# Substitutions in a nanobody against ribonuclease VapC

The target is ribonuclease VapC from the DPANN group.

Target sequence: MILLDTDIFIDHLRNVKSALDFFESLQQRDDVFFSAITEAELIAGSENNDPEKKEVLLHFLFCWNKIEVTNPIAVLAGDLKRKYNFLLPDAIIAATALHNNMEILTRNLKDFKKIKGLIVKAPY

Starting nanobody, numbered sequentially along the chain: QVQLVESGGGLVQPGGSLRLSCAASGFTFTYYVMNWYRQVPGQGLEWVTSIKNNGNTQYADSVKGRFTVSRDNPKSTVSLQMNSLKPEDTGVYYCMANGKLIFAPRHWGQGTQVTVSS

All structures and effects on binding described here are a prediction model's estimates, not measurements.

1. With N35->G and N54->G, predicted binding weakens sharply. N35 in the nanobody's CDR1 only grazes target H59, as N54 in CDR2 does target N65, and neither glycine keeps a steady contact. The nanobody also loses the hydrogen bond from N98 to the backbone of target H59 and the salt bridge from R106 to target E55. Glycine may loosen the support for these residues, though the round cannot separate the two substitutions. The starting design remains the current lead.

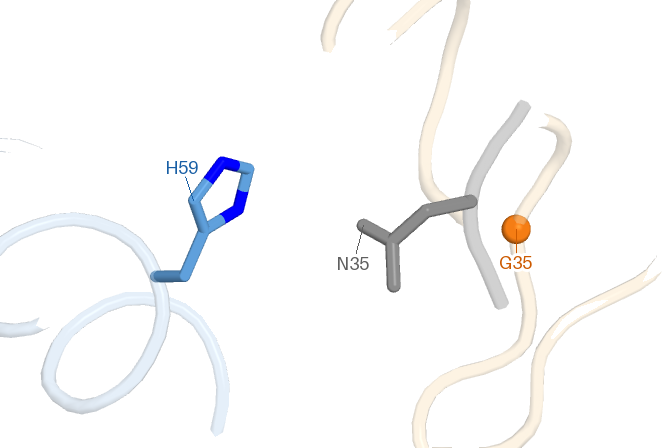
N35->G beside target H59, with the old side chain in gray, the new residue in orange and the target in blue. Throughout, dashed lines are the polar contacts of just the one model drawn; the text goes by what most predictions agree on, which may be fewer bonds.

2. For I51->T and K52->N, the model expects binding to rise. In CDR2, position 51 hardly meets target F62 in either form. N52 keeps the lysine's packing and hydrogen bond with target F62 but gives up its bonds to target W64 and N65. Nanobody N54 now bonds to target N65, while N56 reaches target F62 and L101 reaches target L20. The shorter side chain may let its neighbors settle closer, but either substitution could be responsible. Both are carried forward.

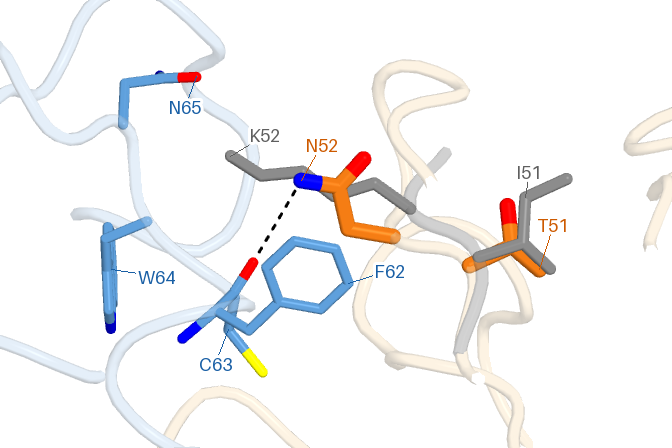
K52->N and I51->T with target F62, C63, W64 and N65.

3. F103->I likely disfavors complex formation, and by a wide margin. F103 in CDR3 lies against target L13 and N15, whereas isoleucine meets target L20 instead. Nanobody L101 loses target L20, I102 loses target L57, and N35 loses a hydrogen bond to target H59. The flat ring seems to seat the loop in a way that a smaller, branched side chain cannot.

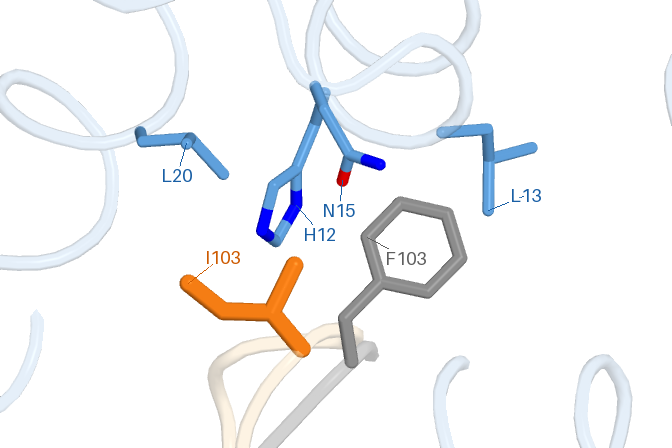
F103->I with target H12, L13, N15 and L20.

4. With N52->A, modelled binding weakens. Alanine still touches target F62, but its methyl group cannot replace the asparagine's hydrogen bond to that residue's backbone. Nanobody L101 also slips off target L20. This stretch of target backbone appears to favor a polar partner.

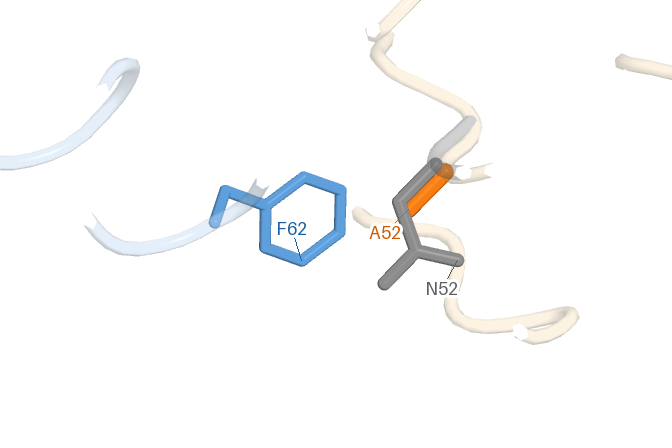
N52->A next to target F62.

5. For S50->W, the model expects binding to fall steeply. Both side chains contact target F62 from CDR2, but with tryptophan the surroundings shift. Nanobody N54 and N56 gain hydrogen bonds to target D30 and N65, respectively. Meanwhile V33 leaves target F62, and N35 and Y37 lose their respective bonds to target H59 and E55. The indole is probably too bulky for a space that serine fits.

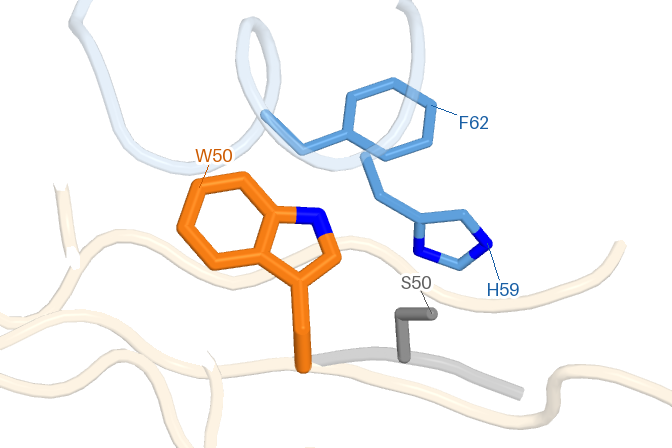
S50->W with target H59 and F62.

6. F103->R likely disfavors complex formation. Arginine forms hydrogen bonds to target N15 and the backbone of target L13, but lacks the ring's nonpolar contact with that leucine. Nanobody L101 parts from target L20 and E24, and I102 from target L57. The new polar bonds apparently do not repay the packing lost along CDR3.

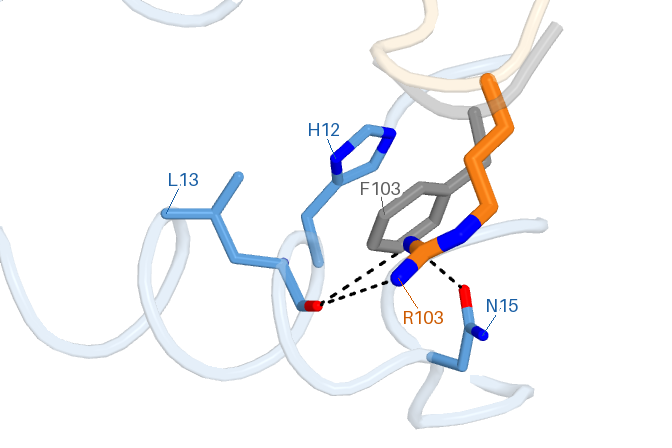
F103->R with target H12, L13 and N15.

7. With Y31->F and I102->L, predicted binding weakens greatly. In CDR1, F31 rests on target Q27 and Q28 just as tyrosine does. In CDR3, L102 keeps its backbone hydrogen bond to target H12 and its contacts with target L13, V56 and F60, but no longer packs against target H12 or L57. Nanobody L101 also loses target L20. This suggests a poorer fit of CDR3, although neither substitution is tested alone.

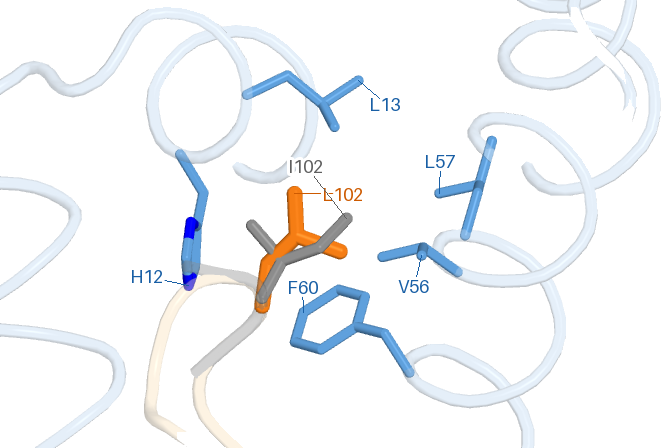
I102->L among target H12, L13, V56, L57 and F60.

8. For N52->K and L101->D, the model expects binding to fall. Lysine recovers its original bonds to target W64 and N65. L101 covers target H12, L20, F23 and E24, while aspartate only brushes target H12 and F60. A short, negative side chain is plausibly a poor match for a partly hydrophobic patch containing a glutamate, but the return to lysine may share in the loss.

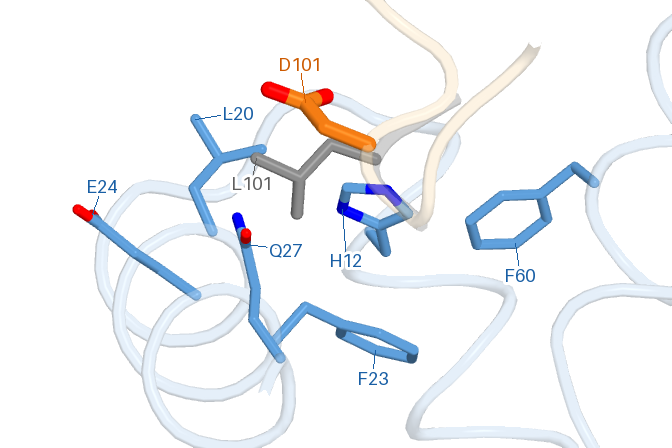
L101->D with target H12, L20, F23, E24, Q27 and F60.

9. V33->A likely favors complex formation. Valine in CDR1 presses against target F62 and C63, which alanine scarcely reaches, and nanobody I102 loses target L57. The contacts do not explain the gain, though relief of crowding is one possibility. A33 joins T51 and N52 in the current lead.

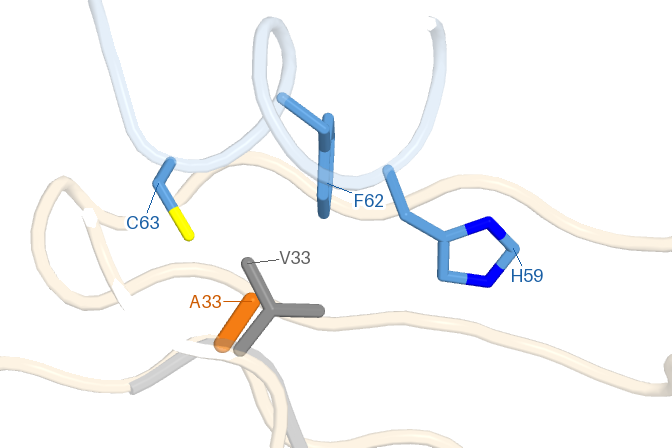
V33->A beside target H59, F62 and C63.

10. With Y31->F and I102->L, now alongside A33, predicted binding holds steady. F31 again keeps target Q27 and Q28. This time L102 retains all of the isoleucine's partners, target H12, L13, V56 and F60, although nanobody L101 loses target H12. The contrast with round 7 suggests that the cost of a conservative change depends on the rest of the interface. The pair is not kept.

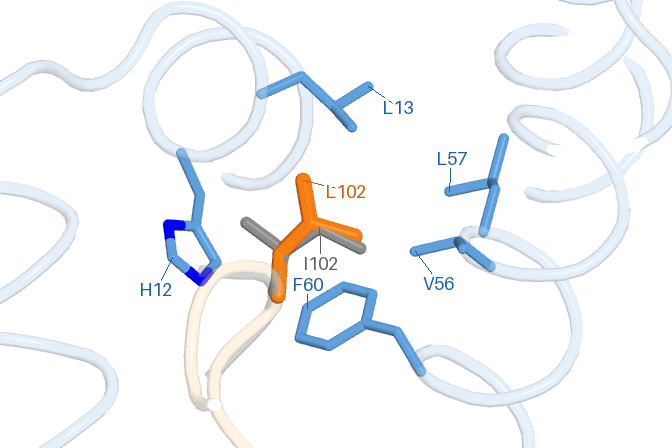
I102->L with target H12, L13, V56, L57 and F60.

11. For G99->D, the model expects binding to fall. This CDR3 glycine sits at the edge of contact with target F60 and C63, and aspartate adds a hydrogen bond to target Q27. Further along the loop, I102 regains target L57, and F103 replaces L101 against target H12. Despite the added bond, a side chain here may strain a loop shape that glycine adopts easily.

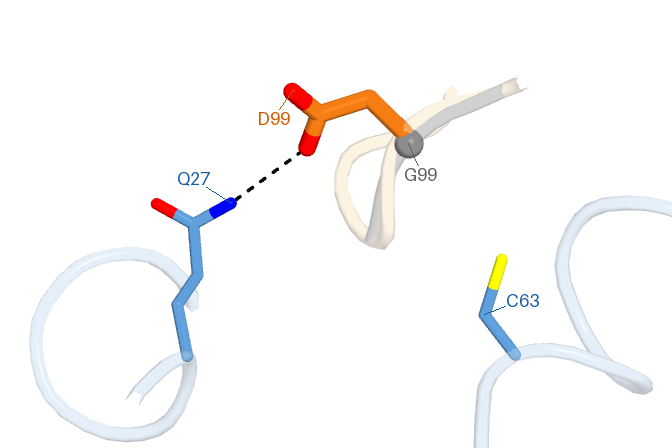
G99->D with target Q27 and C63.

12. N54->Q together with R106->L likely leaves complex formation unaffected. Glutamine stays against target N65 but drops the hydrogen bond. Leucine gives up the CDR3 arginine's salt bridge to target E55 and its contact with target V56, while nanobody M96 comes to rest on target H59. Either the lost interactions are worth little or the new one offsets them. The current lead is unchanged.

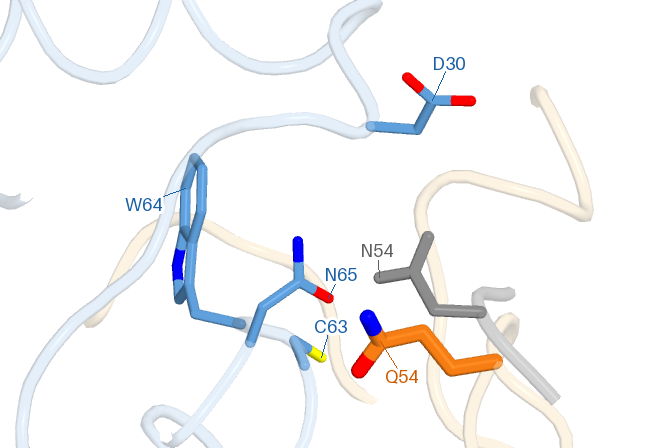
N54->Q with target D30, C63, W64 and N65.

13. With I102->F, predicted binding improves. Phenylalanine preserves the backbone hydrogen bond to target H12 and the packing with target H12, L13, V56 and F60, and extends to target L57. Nanobody F103 takes over from L101 against target H12. An aromatic ring probably fills this largely hydrophobic site between helices more completely. F102 is carried forward.

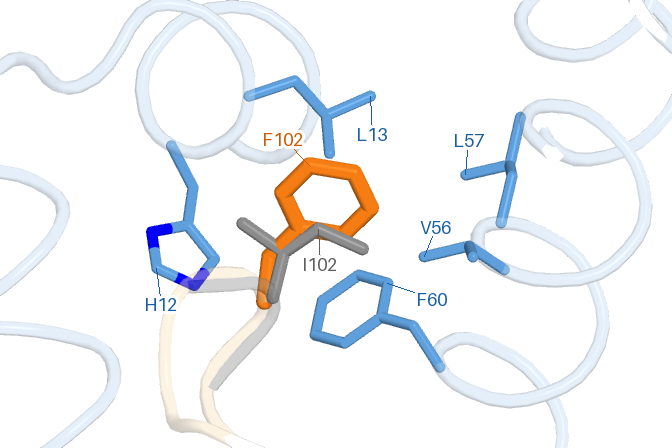
I102->F among target H12, L13, V56, L57 and F60.

14. For G99->W, the model expects binding to fall a long way. Where glycine makes only glancing contact, tryptophan lies against target Q27 and hydrogen bonds to it. Nanobody L101 loses that same glutamine, while Y31 gains a bond to target Q28. As with aspartate, new bonds accompany a poorer result, and the greater loss with the larger residue suggests limited room.

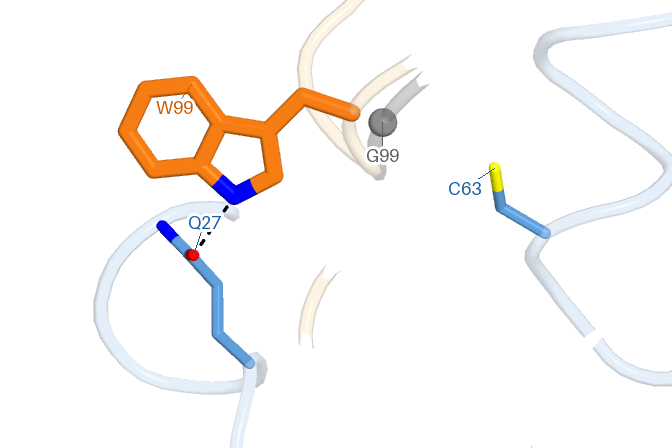
G99->W beside target Q27 and C63.

15. R106->N likely leaves complex formation unaffected. The salt bridge to target E55 disappears, and asparagine finds no lasting partner. In agreement with round 12, this charge pair seems to add little, perhaps because water serves both charges nearly as well. The current lead retains R106.

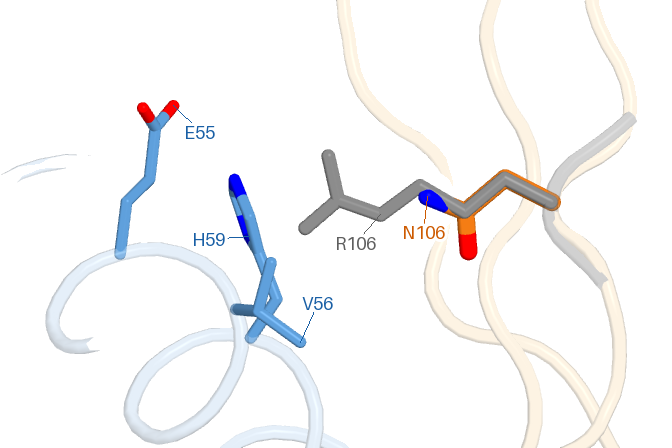
R106->N with target E55, V56 and H59.

16. With N35->Y and L101->V, computed binding weakens. Tyrosine trades the asparagine's hydrogen bond to target H59 for one to that residue's backbone and leans on target H59 and F62; nanobody A33 also meets target F62. Valine keeps target E24 and Q27 but falls short of target L20 and F23, and nanobody F102 loses target L57. Lost hydrophobic reach is a plausible cause, though crowding by the tyrosine cannot be excluded.

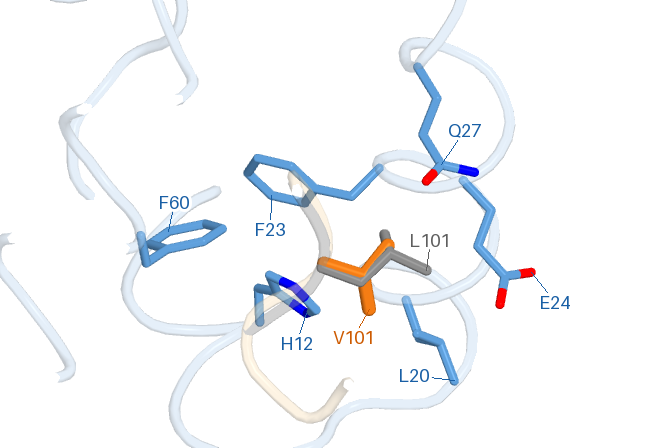
L101->V with target L20, F23, E24 and Q27.

17. For F102->Y, the model expects binding to hold. Tyrosine keeps the backbone hydrogen bond and still nestles among target H12, L13, V56 and F60, losing only target L57. The hydroxyl seems tolerated, which suggests that the gain in round 13 owes more to the ring's overall fit than to that particular contact. The current lead keeps F102.

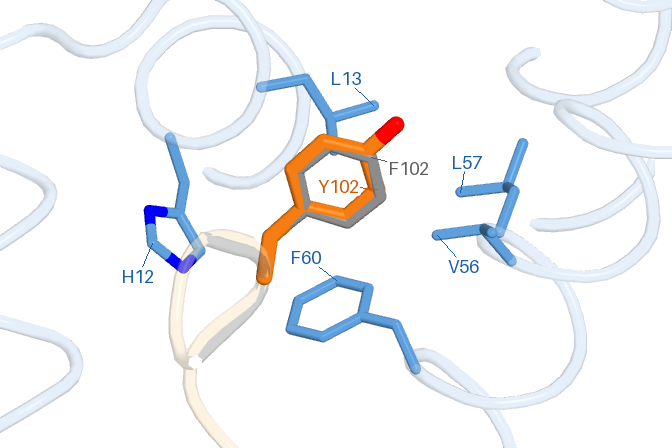
F102->Y among target H12, L13, V56, L57 and F60.

18. N54->Q on its own likely leaves complex formation unaffected. The longer amide remains in contact with target N65 without the asparagine's hydrogen bond, so that bond appears dispensable. The substitution is not kept.

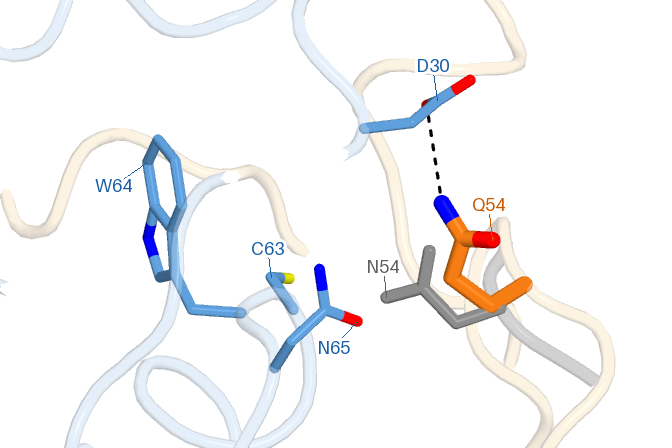
N54->Q near target D30, C63, W64 and N65.

The best design overall carries V33->A, I51->T, K52->N and I102->F. It is predicted to bind far better than the starting nanobody, and its interface is modelled with confidence.

Final sequence: QVQLVESGGGLVQPGGSLRLSCAASGFTFTYYAMNWYRQVPGQGLEWVTSTNNNGNTQYADSVKGRFTVSRDNPKSTVSLQMNSLKPEDTGVYYCMANGKLFFAPRHWGQGTQVTVSS

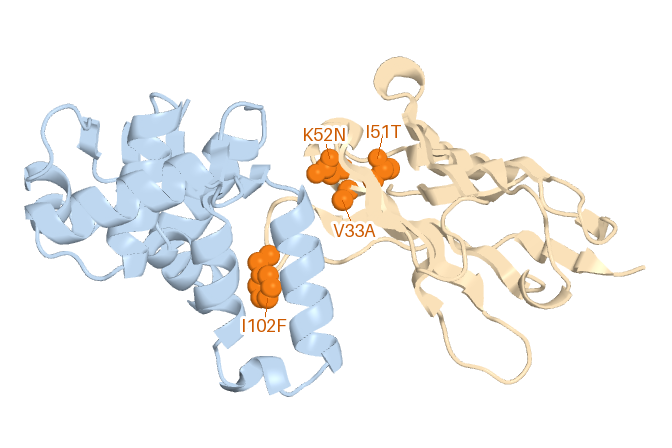
The whole final complex, with the target in pale blue, the nanobody in pale orange and the side chains that differ from the start as orange spheres.

Against this target, the predictions favor a hydrophobic CDR3 tip laid across the helices. Nanobody position 102 does best with an aromatic ring, F or Y, among target H12, L13, V56 and F60. Position 103 prefers phenylalanine to isoleucine or arginine beside target L13 and N15. Position 101 appears to need leucine's reach to target L20 and F23, although its replacements are only tested in pairs. Nanobody Y37, N98 and K100 supply hydrogen bonds around this core, but are never varied.

Around target F62, the predictions favor small nanobody side chains: alanine at 33, serine at 50 and an asparagine at 52 that can bond to the target backbone. Nanobody positions 54 and 106 tolerate the loss of their polar bonds. The changes to avoid are bulk at 50, replacing the glycine at 99, and glycines at 35 and 54 together. Extra hydrogen bonds bring no predicted benefit here when they come with crowding or with poorer hydrophobic packing.